How does a small protein hold on to a surface that mixes greasy helical side chains, charged groups and the hydrogen-bonding backbone of a strand? That is the problem posed by this site on an SseB N-terminal domain-containing protein from an Erysipelotrichaceae bacterium.

The target sequence is MKKYTDSMDIRMDAKLDQLLSQRKAPLSEEGMNQVLRDLTMHLTGNTVFACAVYPKEEALSKIDIHAADIEKADVMQGNDNEKYFPVYTDIDHLKKAKPVLKIGEFIYLMDKQDILDFLNSNEKVAAAVANPMEDDLLLYRMQLQNMIQIGRDSQKR

The 66-residue binder starts as MSDEEFAELIRRGSKFNVLLALIFAELREGEVEIDDAIDRARKRYRELAAQSGGGENYLRLRRAAQ

All structures and outcomes here come from computation and interface scoring, with no experiment behind them. Each candidate mutates the incumbent, the best binder so far.

What happens if we change asparagine 17 to methionine, alanine 21 to glutamine and isoleucine 38 to glutamate? The modelled interface deteriorates. Gln21 gains a hydrogen bond to the target's Gln143, and Glu38 a salt bridge to its Arg37. But methionine cannot reproduce Asn17's hydrogen bonds to the target backbone at Asp136 and Leu138, a loss that may outweigh both gains.

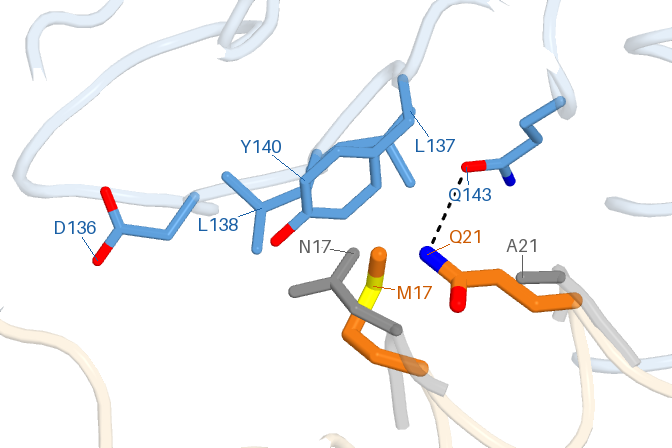
Asparagine 17 to methionine and alanine 21 to glutamine near target Asp136, Leu138 and Gln143, with old side chains gray, new ones orange and target residues blue. These views use one predicted model apiece and draw its polar contacts as dashes; some don't hold up in repeat predictions, and the text doesn't count them.

How about alanine 21 to arginine with arginine 42 to lysine? This pair is predicted to be advantageous and becomes the incumbent. In the first helix, position 21 trades the target's Gln143 for its Tyr140. In the second, Lys42 keeps the hydrogen bond to target Asn33 and adds a salt bridge to Glu29. Either mutation could be responsible.

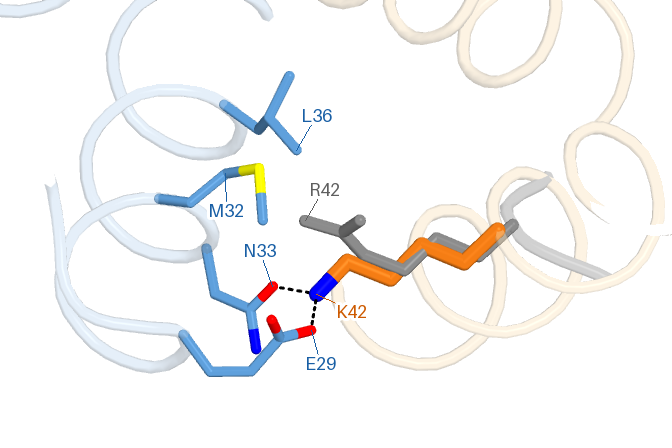
Arginine 42 to lysine, with target Glu29 and Asn33.

Suppose we change arginine 60 to glutamine and leucine 61 to glutamine? The candidate is inferior by the score. Position 60 loses its backbone hydrogen bonds to target Asn79, and position 61 leaves the target's Met76, Tyr84 and Val129. A polar amide probably suits that hydrophobic patch poorly, loosening the binder's strand.

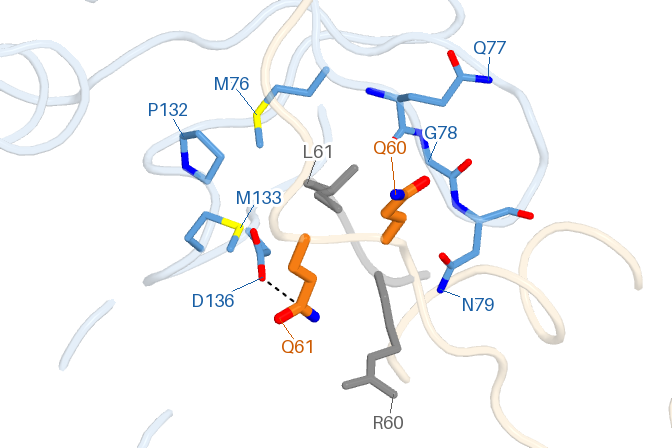
Arginine 60 and leucine 61 to glutamine, near target Met76 and Asn79.

What follows from arginine 28 to glutamate, aspartate 35 to glutamate and leucine 59 to methionine? Together they are predicted to be damaging. Glu35 preserves the salt bridge to target Arg37, but Glu28 lacks the arginine's hydrogen bond to target Asn146. Met59 also gives up the leucine's packing against the target's Gly78, Tyr84 and Leu138, so the blame cannot be assigned.

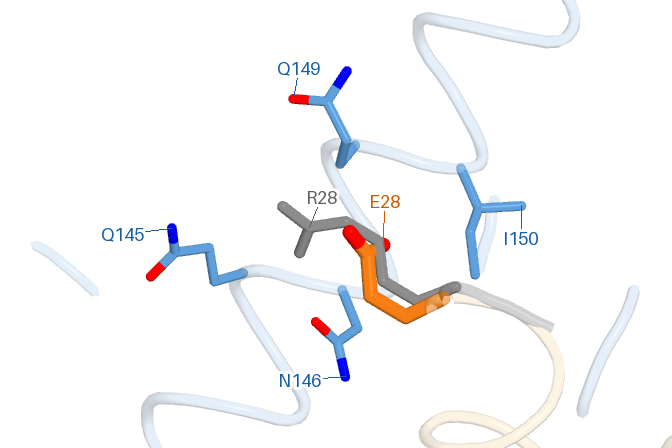
Arginine 28 to glutamate, beside target Asn146 and Gln149.

And leucine 20 to methionine with arginine 60 to asparagine? The modelled interface deteriorates. Asn60 retains the backbone bonds to target Asn79, while position 20 keeps target Leu39 but swaps Leu36 for Thr40. Branched leucine may fit this helix better, though neither mutation is tested alone.

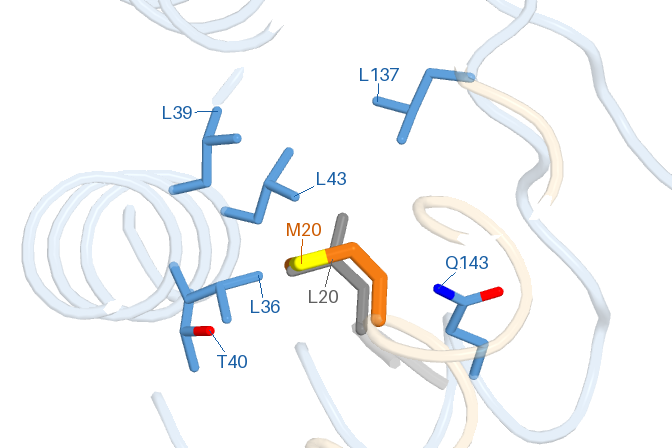
Leucine 20 to methionine, among target Leu36, Leu39 and Thr40.

What does arginine 28 to alanine do by itself? It is predicted to be tolerated, leaving the score about level and the incumbent in place. Alanine loses the hydrogen bond to the target's Asn146 but still touches that residue and picks up Ile150. The bond therefore seems dispensable.

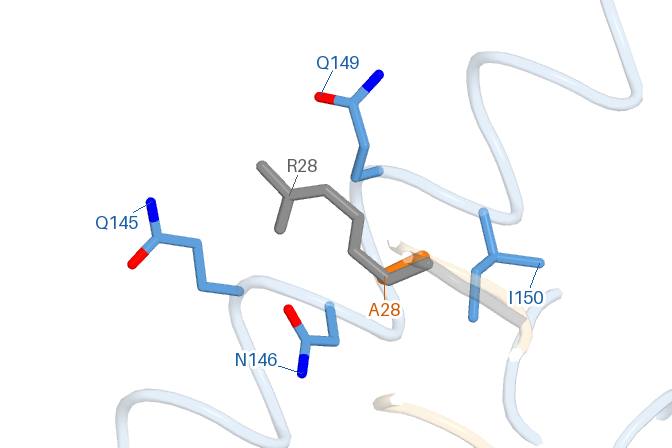
Arginine 28 to alanine, facing target Asn146 and Ile150.

Where do phenylalanine 16 to aspartate, isoleucine 34 to glutamine and isoleucine 38 to serine take us? The candidate is far inferior by the score, with no reliable placement on the target. Phe16 lay against the target's Arg23, Met32, Val35 and Leu36, while the isoleucines covered its Leu36, Arg37 and Thr40. Making all three polar plausibly dismantles the main hydrophobic contact.

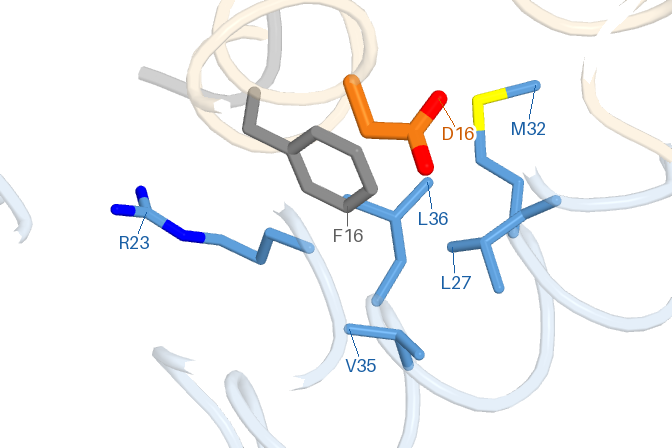
Phenylalanine 16 to aspartate, overlaid on the earlier pose near target Met32, Val35 and Leu36.

What of isoleucine 23 to glutamate, aspartate 35 to asparagine and arginine 62 to glycine? The modelled interface deteriorates sharply, and the binder's position becomes uncertain. The mutations put a charge where Ile23 met target Leu36 and Thr40, neutralize the partner of target Arg37, and make the strand more flexible where it paired with target Gln77. Any of these could hurt.

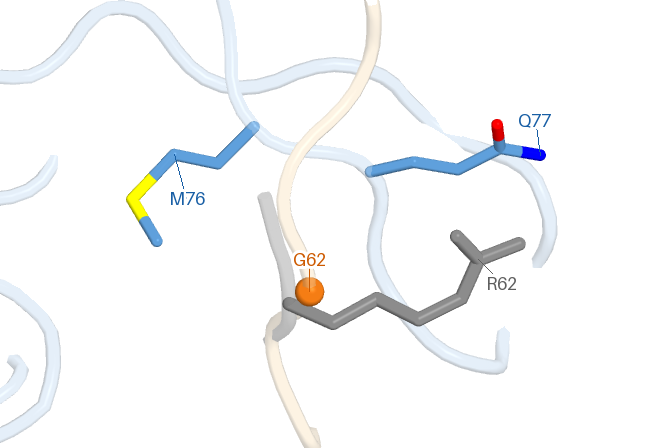
Arginine 62 to glycine, beside target Met76 and Gln77.

How does the binder fare with glycine 13 to valine, phenylalanine 24 to aspartate and arginine 28 to proline? It is superior by the score, and all three mutations are carried forward. Val13 packs against target Arg23, which glycine only grazed. Asp24 gives up the ring's contacts with the target's Thr40, Leu43, Thr44 and Met147, but hydrogen bonds to its Asn146, against which Pro28 also rests. Losing so much packing would ordinarily be costly, and the contacts do not single out what compensates.

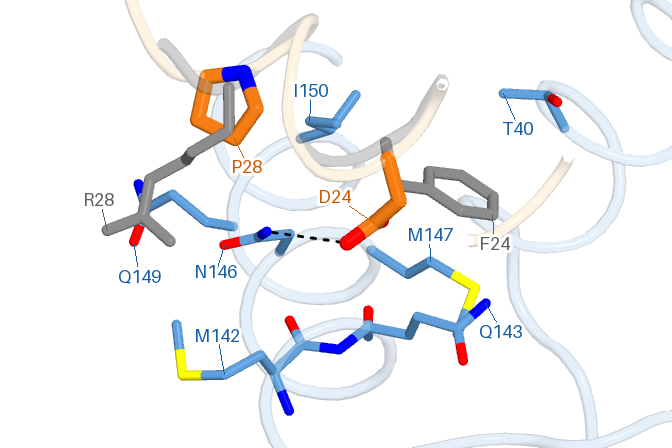
Phenylalanine 24 to aspartate and arginine 28 to proline, near target Gln143 and Asn146.

What if we change arginine 60 to lysine and leucine 61 to glutamate? The pair is predicted to be damaging. Lys60 loses the backbone bonds to target Asn79, and Glu61 lies against that asparagine instead of Met76, Tyr84 and Val129. As with glutamine, a polar side chain at 61 appears to abandon the hydrophobic patch.

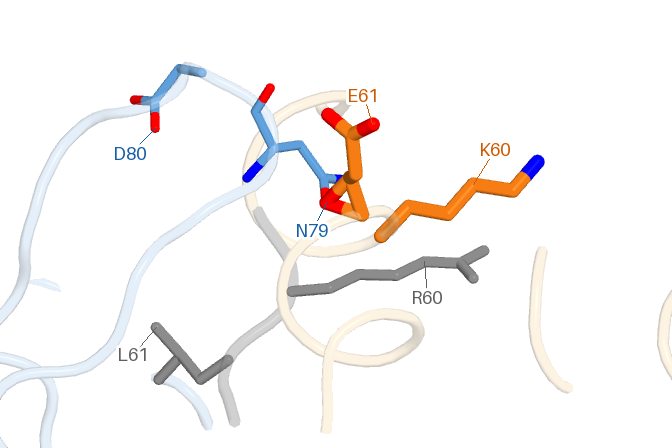
Arginine 60 to lysine and leucine 61 to glutamate near target Asn79 and Asp80, with the old binder overlaid on the new pose.

What comes of isoleucine 34 to aspartate with aspartate 35 to tryptophan? The modelled interface deteriorates badly, leaving no dependable binding arrangement. Ile34 packed against the target's Arg37, Thr40 and Met41, and Asp35 paired with that arginine. Moving the acid one position along evidently cannot replace that combination of packing and charge.

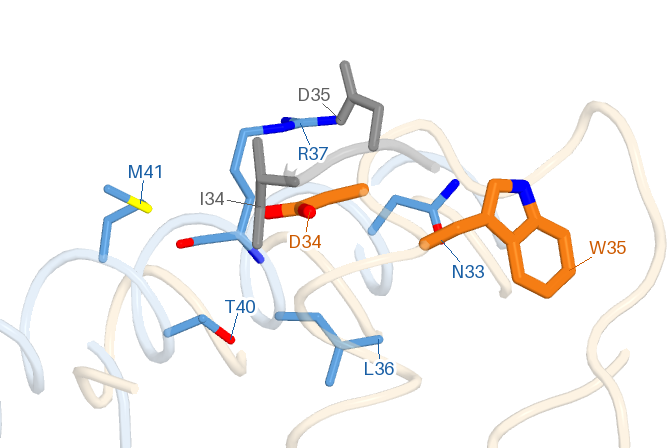
Isoleucine 34 to aspartate and aspartate 35 to tryptophan, overlaid on the earlier pose near target Arg37 and Thr40.

What is the effect of proline 28 to alanine? The modelled interface improves, giving a new incumbent. Both residues touch target Asn146, while the binder's Asp24 moves its hydrogen bond from that residue to Gln143. Alanine restores a backbone NH and may let the helix settle better, though the contacts do not establish this.

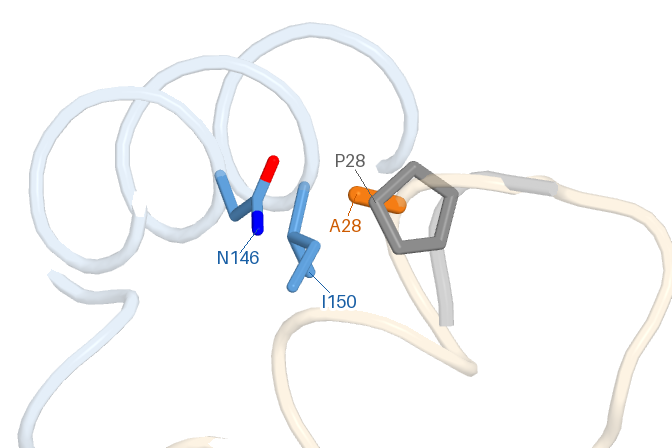
Proline 28 to alanine, with target Asn146 and Ile150.

And alanine 28 to methionine? It is predicted to be severely damaging. Methionine reaches beyond the target's Asn146 to Gln149 and Ile150, but the binder's Leu9 and Arg12 lose their hold around target Lys24 and find other partners. The added bulk may displace the helix, although long arginine was accommodated here in an earlier background.

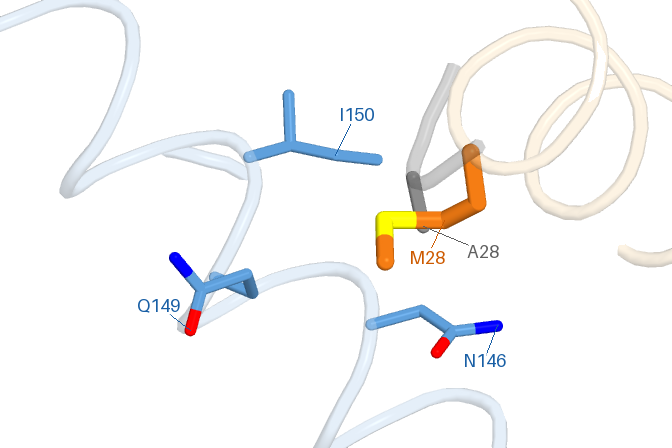
Alanine 28 to methionine, against target Asn146, Gln149 and Ile150.

What do phenylalanine 16 to threonine and isoleucine 34 to leucine bring? This candidate is inferior by the score. Leu34 keeps the target's Arg37 and Thr40 and adds Met41. Thr16 hydrogen bonds to target Arg23 but loses the ring's contacts with Leu27, Val35 and Leu36, probably a poor exchange.

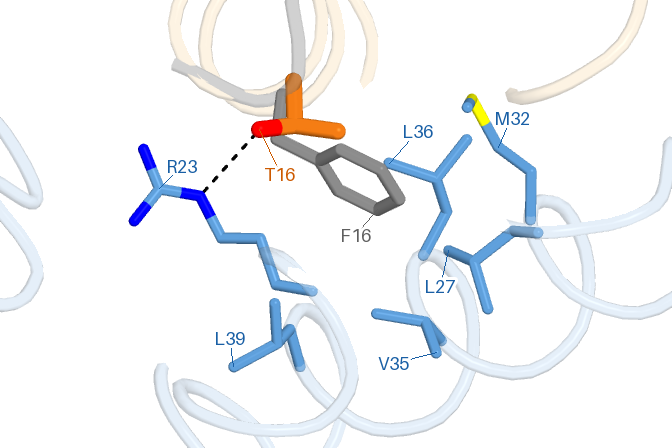
Phenylalanine 16 to threonine, among target Arg23, Leu27, Val35 and Leu36.

How does glycine 55 to aspartate compare? It is predicted to be tolerated, with no clear change, and is not kept. Neither residue at this loop position makes lasting contact with the target.

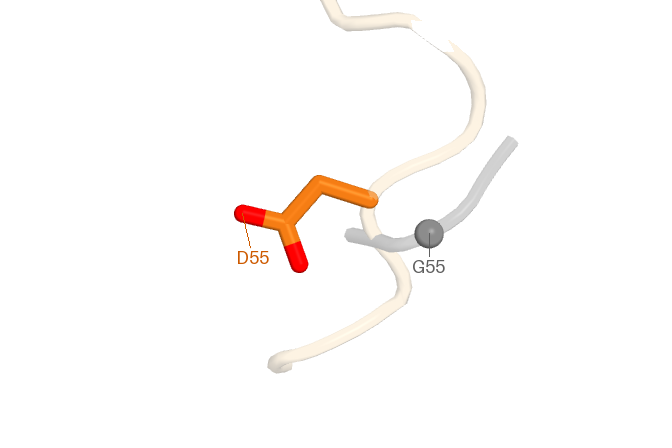
Glycine 55 to aspartate, with no target residue close enough to draw.

And isoleucine 34 to leucine alone? The modelled interface holds about steady, so the incumbent stays. Leucine again retains the target's Arg37 and Thr40 and adds Met41. Since this swap is neutral, Thr16 is the likely cause of the earlier pair's decline.

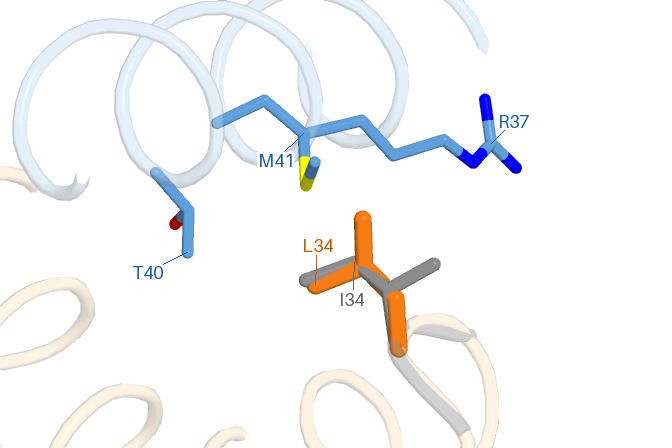
Isoleucine 34 to leucine, beside target Arg37, Thr40 and Met41.

The best design therefore differs from the start at Val13, Arg21, Asp24, Ala28 and Lys42. It is far superior by the score, and its interface is predicted with confidence.

Its sequence is MSDEEFAELIRRVSKFNVLLRLIDAELAEGEVEIDDAIDRAKKRYRELAAQSGGGENYLRLRRAAQ

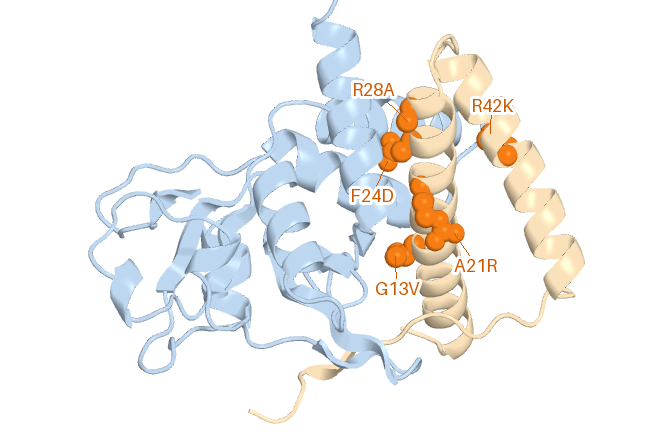
The final complex, with the target pale blue, the binder pale orange and side chains that differ from the start as orange spheres.

So what does this target want? The predictions favor a hydrophobic face against the target helix bearing Leu36: an aromatic ring at binder position 16, aliphatic side chains at 20, 23 and 38, and isoleucine or leucine at 34. The binder's Leu59 and Leu61 cover a second patch around target Tyr84, while its backbone pairs with target Val75, Gln77 and Asn79.

Around these patches, the favored design places Asn17 against the target backbone, Asp24 by target Gln143, and Asp35 and Lys42 opposite target Arg37 and Glu29, though none of these is tested alone. At position 28 of this design, the predictions prefer alanine to proline or methionine. They discourage polar replacements at 16, 34 and 61, and give no assurance that an extra contact makes a better binder.